Q: The target is immunity protein Imm1 from Eubacteriales: MLVCANNGNFPANDKDELKTALNAACGEIWLGEGTDSYPCMAILCCEDGASINYFESEGGTAYVSIGDKTRHGTIDVNIDGEVYQLSRGQIVPEEKILEIAEAFMNEMKLPECVEWEKI

The starting nanobody, numbered sequentially along its chain, is: EVQLQASGGGFVQPGGSLRLSCAASGYSYNYLAIGWFRQAPGKEREFVSAIEILRRGNTYYADSVKGRFTISRDNSKNTVYLQMNSLRAEDTATYYCAPLRGNLEEWKRGDYDYWGQGTQVTVSS

Backbone model:
């Protein structure tokens, strides 16, 4: 597993290394077997947690996390000069991020510990 | 909702170049990519090119434009560009940009409800 971020690439091969890598990563965070491999996940952190995307293949099916469906509107995040509008209903809480990332690292498929919406 | 504005069209001779711009008021993560489509009079709207929103930024092209058109994104301006080189008469069309959802096959079909204003490209001697 490779954690790719704006500030570097961090290998992770167990839960402890994954936690260390996610804590060190800044900006737009990508999980995968390499920098251009599939499946992969993107983690976009904000004040309330993160919006998470899962990409099955290049040009193929993609998914976004479902957090609290009762939340409406958007939150703007700035990552290295790029502004991203995240839907508030897609944000999972901070404590779920490692759980989702670990499930992906272990199984290399869409994590079942959270709900997903196909995009 | 995301509002996309296409611009940069004009009149050009065959073999010429134009750069189209697609400016967004912001990006929504309800879509994967921004794409260009075109529609000539009497024809159906067709897929031209797409670029993924996130940092990996994969690009996609219709066969008819590969090698002549280049899609790119300026991260600091929330703007997607379509550089069109070696233009031909058959490239004459109204060009539209749109947010893309689903997979590549769905993008190519162009069955989206949202279309911004287009920009006219006319290639004629």
């Amino acid at each position: 597993m490779l954690v790719c971020a704006n500030n570097g690439n961090f290998p992770a091969n167990d839960k402890d290394e994954l936690k260390t890598a996610l804590n060190a990563a800044c900006g737009e965070i990508w999980l995968g077997e390499g920098t251009d491999s599939y499946p992969c996940m993107a983690i976009l952190c904000c004040e309330d947690g993160a919006s998470i995307n899962y990409f099955e293949s290049e040009g193929g099916t993609a998914y976004v996390s479902i957090g609290d469906k009762t939340r409406h509107g958007t939150i703007d995040v700035n990552i290295d000069g790029e502004v991203y509008q995240l839907s508030r209903g897609q944000i999972v809480p901070e404590e779920k991020i490692l759980e989702i990332a670990e499930a992906f690292m272990n199984e290399m498929k869409l994590p079942e510990c959270v709900e997903w919406e196909k995009i | 909702e995301v509002q996309l504005q296409a611009s940069g069209g004009g009149f050009v001779q065959p073999g010429g170049s134009l750069r189209l711009s697609c400016a967004a008021s912001g990006y929504s993560y309800n879509y994967l990519a921004i794409g260009w489509f075109r529609q000539a009079p009497g024809k159906e709207r067709e897929f031209v090119s797409a670029i993924e929103i996130l940092r990996r930024g994969n690009t996609y092209y219709a066969d008819s434009v590969k090698g002549r058109f280049t899609i790119s994104r300026d991260n600091s301006k929330n703007t997607v560009y379509l550089q069109m080189n070696s233009l031909r008469a058959e490239d004459t069309a109204t060009y539209y940009c749109a947010p893309l959802r689903g997979n590549l096959e769905e993008w190519k079909r162009g069955d989206y409800d949202y279309w911004g204003q287009g920009t006219q490209v006319t290639v004629s001697s």

A: All structures and binding effects here are computed predictions, not measurements.

Q: The binder's Leu54, in CDR2, packs against target Trp30, Phe55 and Tyr84. Does L54H make binding tighter, looser or the same?

A: Tighter, by prediction, so it becomes the reference. Histidine keeps the Trp30 and Phe55 contacts, while binder Tyr29, Asn30 and Arg55 gain hydrogen bonds. A polar ring may let these neighbours settle better.

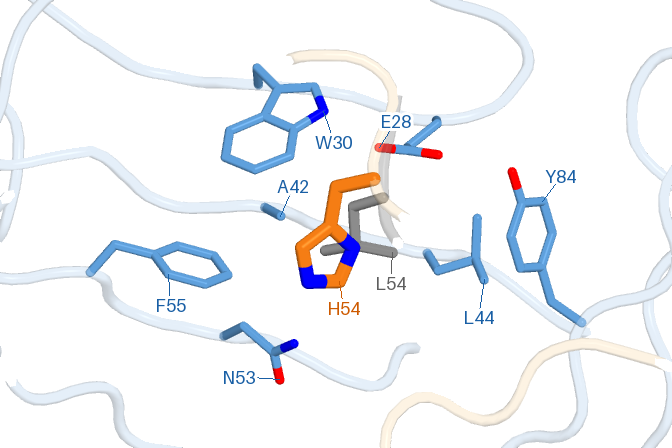
L54H near target Trp30, Phe55 and Tyr84, with the old side chain gray, the new orange and target residues blue. The close-ups each come from a single predicted structure, whose polar contacts are dashed; the description keeps to bonds found in a majority of the models.

Q: In CDR3, Leu104 rests on target Gly59 and bonds to it backbone to backbone. Should we expect L104E to improve the binder?

A: No, expect a decline. Glutamate keeps those contacts, but binder Asn30 loses its bond to target Ser87. A charge may suit this spot less than a hydrophobic group.

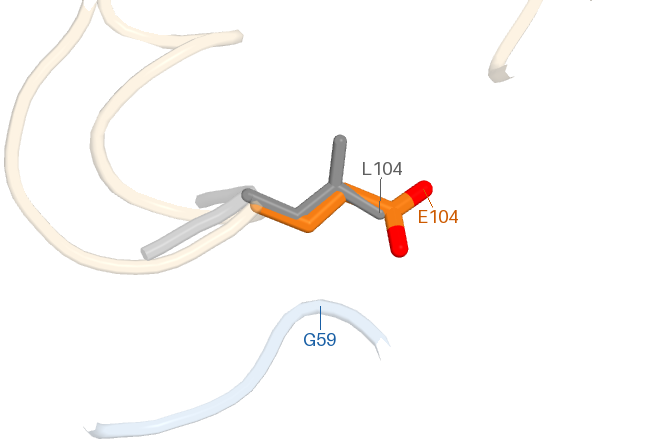
L104E beside target Gly59.

Q: CDR2's Arg56 lies against target Trp30, Asp36 and Cys40 and hydrogen-bonds to the backbone of Thr35 and Ser37. Would R56G destabilise the complex?

A: Yes, severely, the predictions suggest. No reliable binding pose emerges, probably because glycine removes an anchoring side chain.

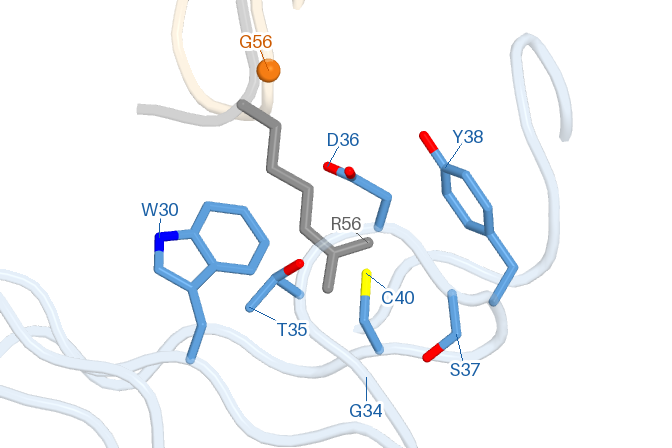
R56G near target Trp30, Thr35, Ser37 and Cys40.

Q: CDR1's Tyr29 packs against target Leu44, Asn53 and Tyr84, bonding to Glu28 and, through its backbone, Gln85. How does Y29I affect the favourability of binding?

A: It is predicted to go down. Isoleucine finds no lasting contact, the binder shifts, and its Asn30 loses hydrogen bonds. The site seems to need tyrosine's reach and hydroxyl.

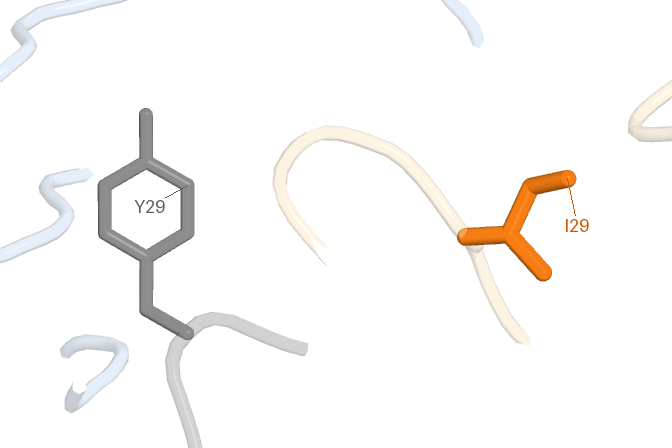
Y29I, with the old binder laid onto the new pose and no target residue close enough to draw.

Q: Glu52, in CDR2, only grazes target Gly59. Is the E52V candidate worse at binding than the reference?

A: Yes, far worse in the model, with no credible pose. So light a contact doesn't explain that; glutamate may support the binder's own loop.

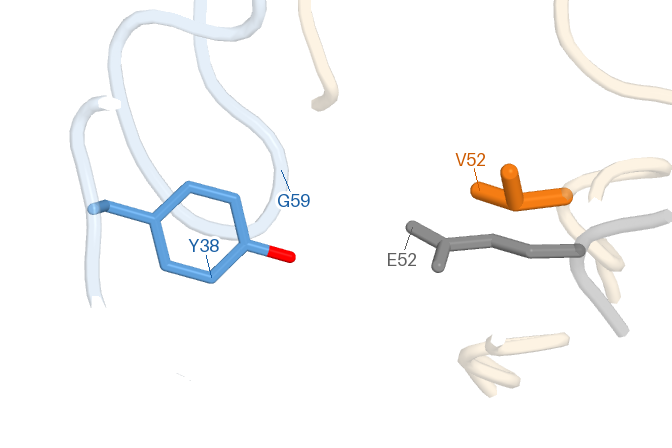
E52V near target Tyr38 and Gly59.

Q: CDR2's Arg55 lies against target Glu28 and hydrogen-bonds to the backbone there and at Cys4. Does R55H hurt or help?

A: It is predicted to hurt. Histidine keeps its packing and main-chain bond with Glu28 but loses the side-chain bonds, probably for lack of reach.

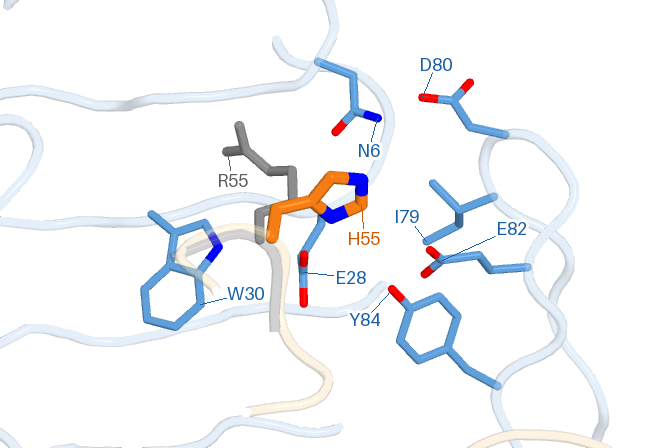
R55H near target Asn6, Glu28 and Trp30.

Q: CDR3's Gly102 pairs its backbone with that of the target's last residue, Ile119. What is the verdict on G102D?

A: Looser predicted binding. The pairing survives, but binder Arg55 loses a bond to target Glu28's backbone. Aspartate may be repelled by the target's terminal carboxylate.

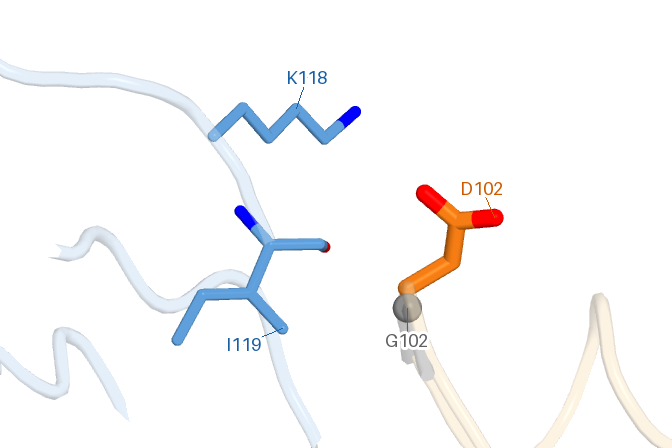
G102D beside target Lys118 and Ile119.

Q: Back at binder Arg55, which bonds to target Cys4 and Glu28, would R55Y be an improvement?

A: No, a decline is expected. Tyrosine packs against Glu28 and Trp30, but that apparently cannot replace arginine's side-chain hydrogen bonds.

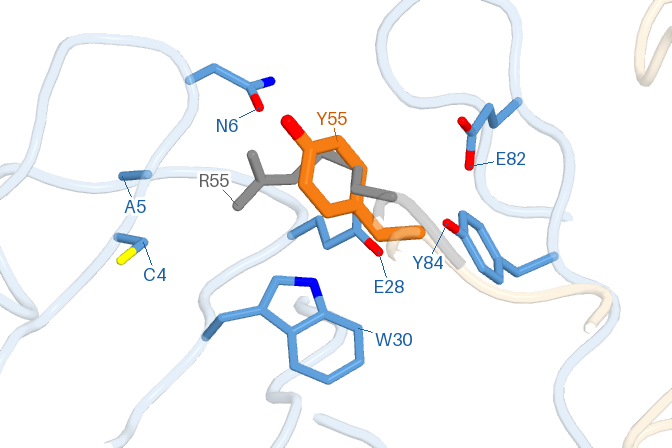
R55Y near target Cys4, Glu28 and Trp30.

Q: Gly26, in CDR1, just brushes target Val83. Would G26K destabilise the complex?

A: No, the model has it stabilised, and this is the new reference. Lysine forms a salt bridge with target Asp76 and lies along Val83 and Gln85, probably adding grip where glycine offered almost none. Binder His54 also gains a bond to target Asn53.

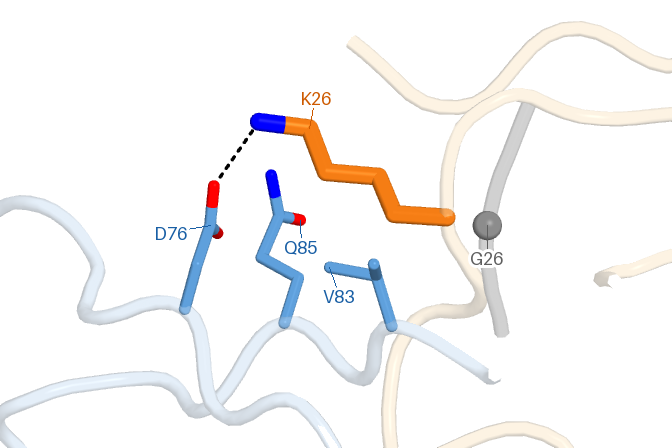
G26K near target Asp76, Val83 and Gln85.

Q: Nearby, binder Ser28 hardly contacts target Gln85. What does S28G do to the favourability of binding?

A: The prediction is that it falls. Glycine is just as peripheral, but binder Tyr29 and His54 stop packing against target Glu28. Extra flexibility may unsettle CDR1.

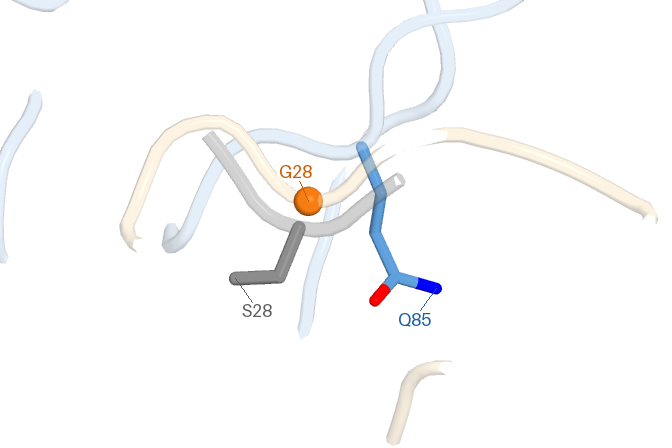
S28G beside target Gln85.

Q: Binder Arg55 now also rests on target Ala5 and Trp30, still bonding to Cys4 and Glu28. Is R55F worse than the reference?

A: Yes, it is predicted to bind much more weakly. Phenylalanine packs against target Trp30, Asn53 and Phe55 with no hydrogen bonds, and binder Lys26 and Tyr29 lose packing. As with the other rings, arginine's long polar reach seems to be missed.

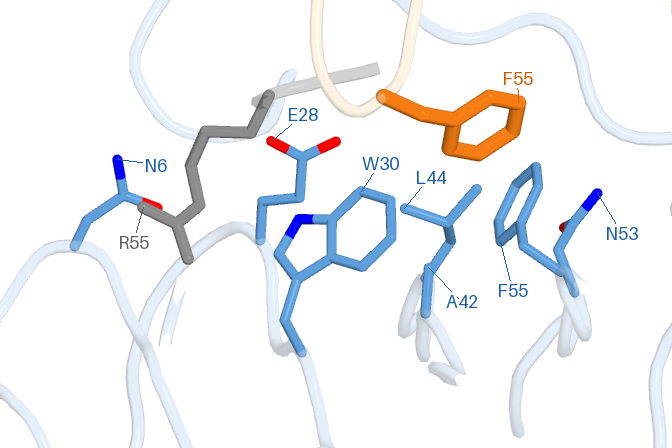
R55F near target Glu28, Trp30, Asn53 and Phe55.

Q: The backbone of CDR2's Ile53 hydrogen-bonds to target Tyr84. Does I53L help or hurt?

A: It hurts predicted binding. Leucine loses that bond and scarcely reaches Tyr84. Isoleucine's branching near the backbone may hold the loop in position.

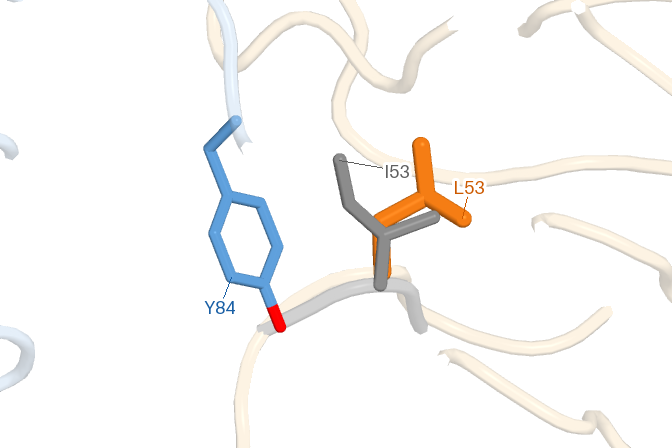
I53L beside target Tyr84.

Q: CDR1's Asn30 hydrogen-bonds to Gln90, in a target helix. Is binding tighter, looser or unchanged with N30K?

A: Far looser, according to the model. Lysine loses the bond and only skims target Ile119, while binder Lys26, Tyr27 and Tyr29 shed contacts. A short, neutral side chain probably fits better.

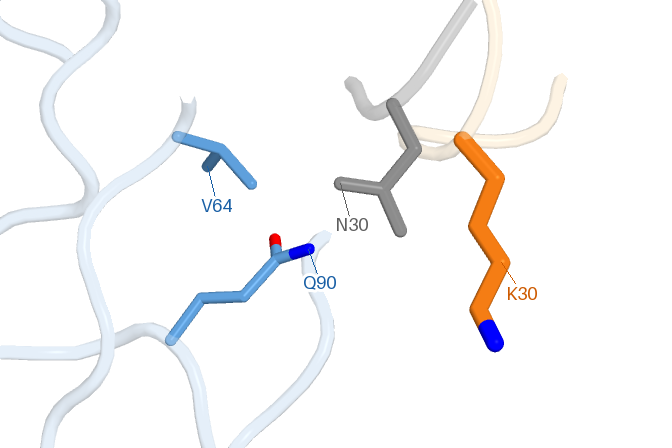
N30K near target Val64 and Gln90.

Q: Binder Gly102 still pairs with target Ile119. Should G102D improve the current reference?

A: No, expect a decline again. The backbone bond remains, and this time binder His54 loses packing on target Glu28. Charge repulsion or lost glycine flexibility could be responsible.

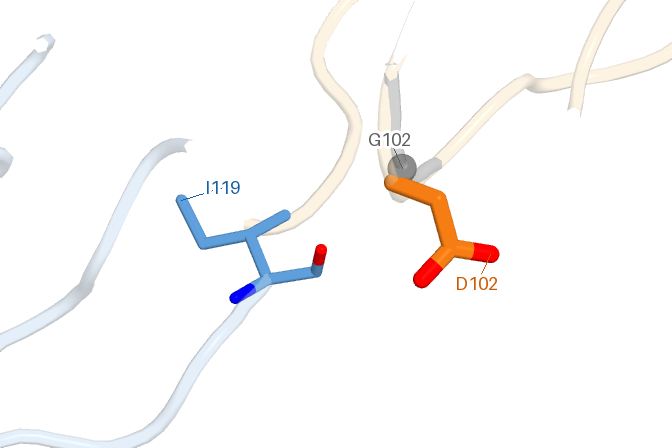
G102D beside target Ile119.

Q: Binder Arg56 still holds target Trp30, Cys40 and the loop from Thr35 to Ser37. Would R56K destabilise the complex?

A: Yes, that is the prediction. Lysine retains Trp30 and Thr35 but loses Asp36, Ser37 and Cys40. Charge alone seems insufficient without arginine's broad, hydrogen-bonding guanidinium group.

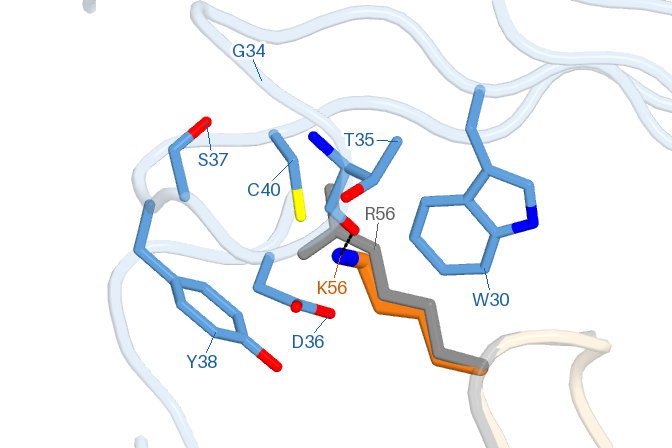
R56K near target Trp30, Thr35, Ser37 and Cys40.

Q: CDR3's Asn103 sits against target Gly60. How does N103T change the favourability of binding?

A: It goes up in the model, and the mutation joins the reference. Threonine touches the same glycine, and small packing changes elsewhere run both ways, so the contacts offer no clear explanation.

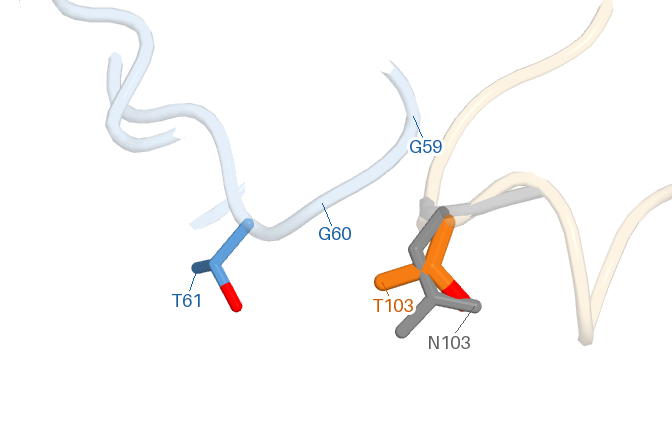
N103T near target Gly59, Gly60 and Thr61.

Q: Binder Lys26 bridges to target Asp76 and lies along Val83 and Gln85. Is the K26G candidate worse than the reference?

A: Yes, far worse by prediction. The salt bridge disappears, and binder Tyr29, Asn30 and Ile53 lose hydrogen bonds. Lysine appears to steady the surrounding interface too.

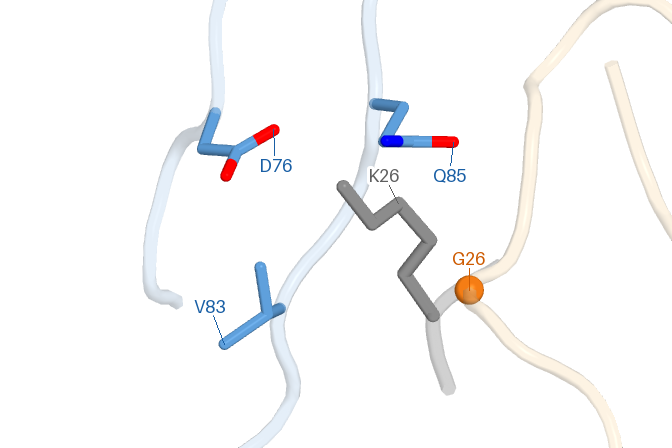
K26G near target Asp76, Val83 and Gln85.

Q: CDR1's Tyr27 packs against target Tyr84 and pairs with the backbone of Val83 and Gln85. Does Y27F hurt or help?

A: It is predicted to help, and is kept. Phenylalanine retains the Tyr84 packing and Gln85 bond, so the hydroxyl looks dispensable. Binder Tyr29 gains packing on target Glu28 and Ile79, which may outweigh lost contacts such as binder Arg73's salt bridge to target Glu82.

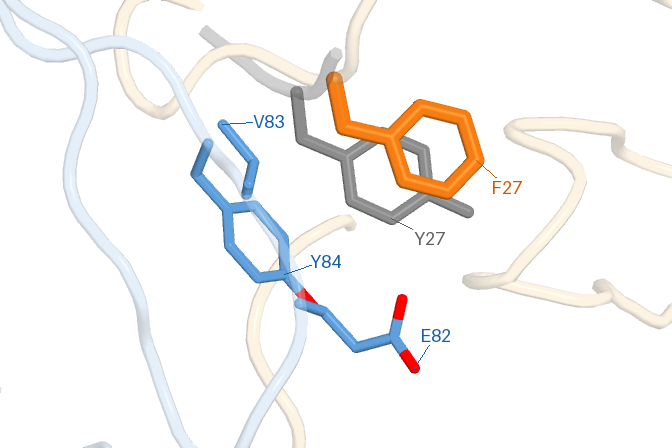
Y27F near target Glu82, Val83 and Tyr84.

Q: Which design is best overall?

A: The one combining G26K, Y27F, L54H and N103T, predicted to bind far better than the start: EVQLQASGGGFVQPGGSLRLSCAASKFSYNYLAIGWFRQAPGKEREFVSAIEIHRRGNTYYADSVKGRFTISRDNSKNTVYLQMNSLRAEDTATYYCAPLRGTLEEWKRGDYDYWGQGTQVTVSS

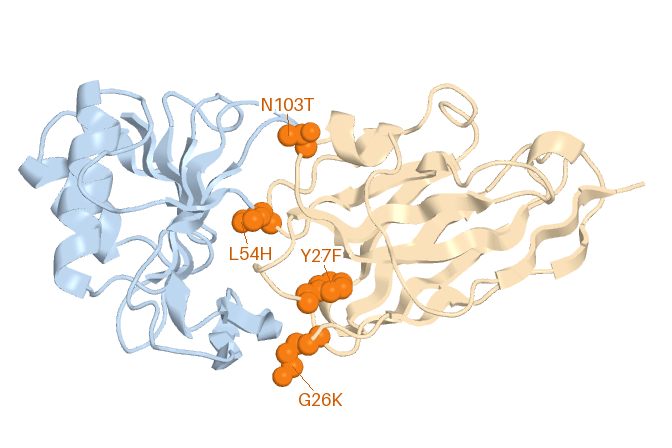
The final complex, with the target pale blue, the binder pale orange and side chains that differ from the start as orange spheres.

Q: What does this target want from a binder?

A: In CDR1, the predictions favor backbone pairing with the target strand at Gln85. Around it they favor Lys26 reaching target Asp76, Phe27 against Tyr84, Tyr29 spanning Glu28, Leu44 and Tyr84, and a short polar Asn30 bonding to Ser87 and Gln90.

In CDR2, they favor His54 against target Trp30 and Phe55, with Arg55 and Arg56 donating hydrogen bonds to the target's backbone. Glu52 and Ile53 are worth keeping despite their modest contacts. In CDR3, they favor Gly102, Thr103 and Leu104 lying close to target Ile119, Gly60 and Gly59, respectively.

On the binder, they argue against rings at 55, lysine at 30 or 56, glycine at 26, 28 or 56, isoleucine at 29, and acidic residues at 102 or 104.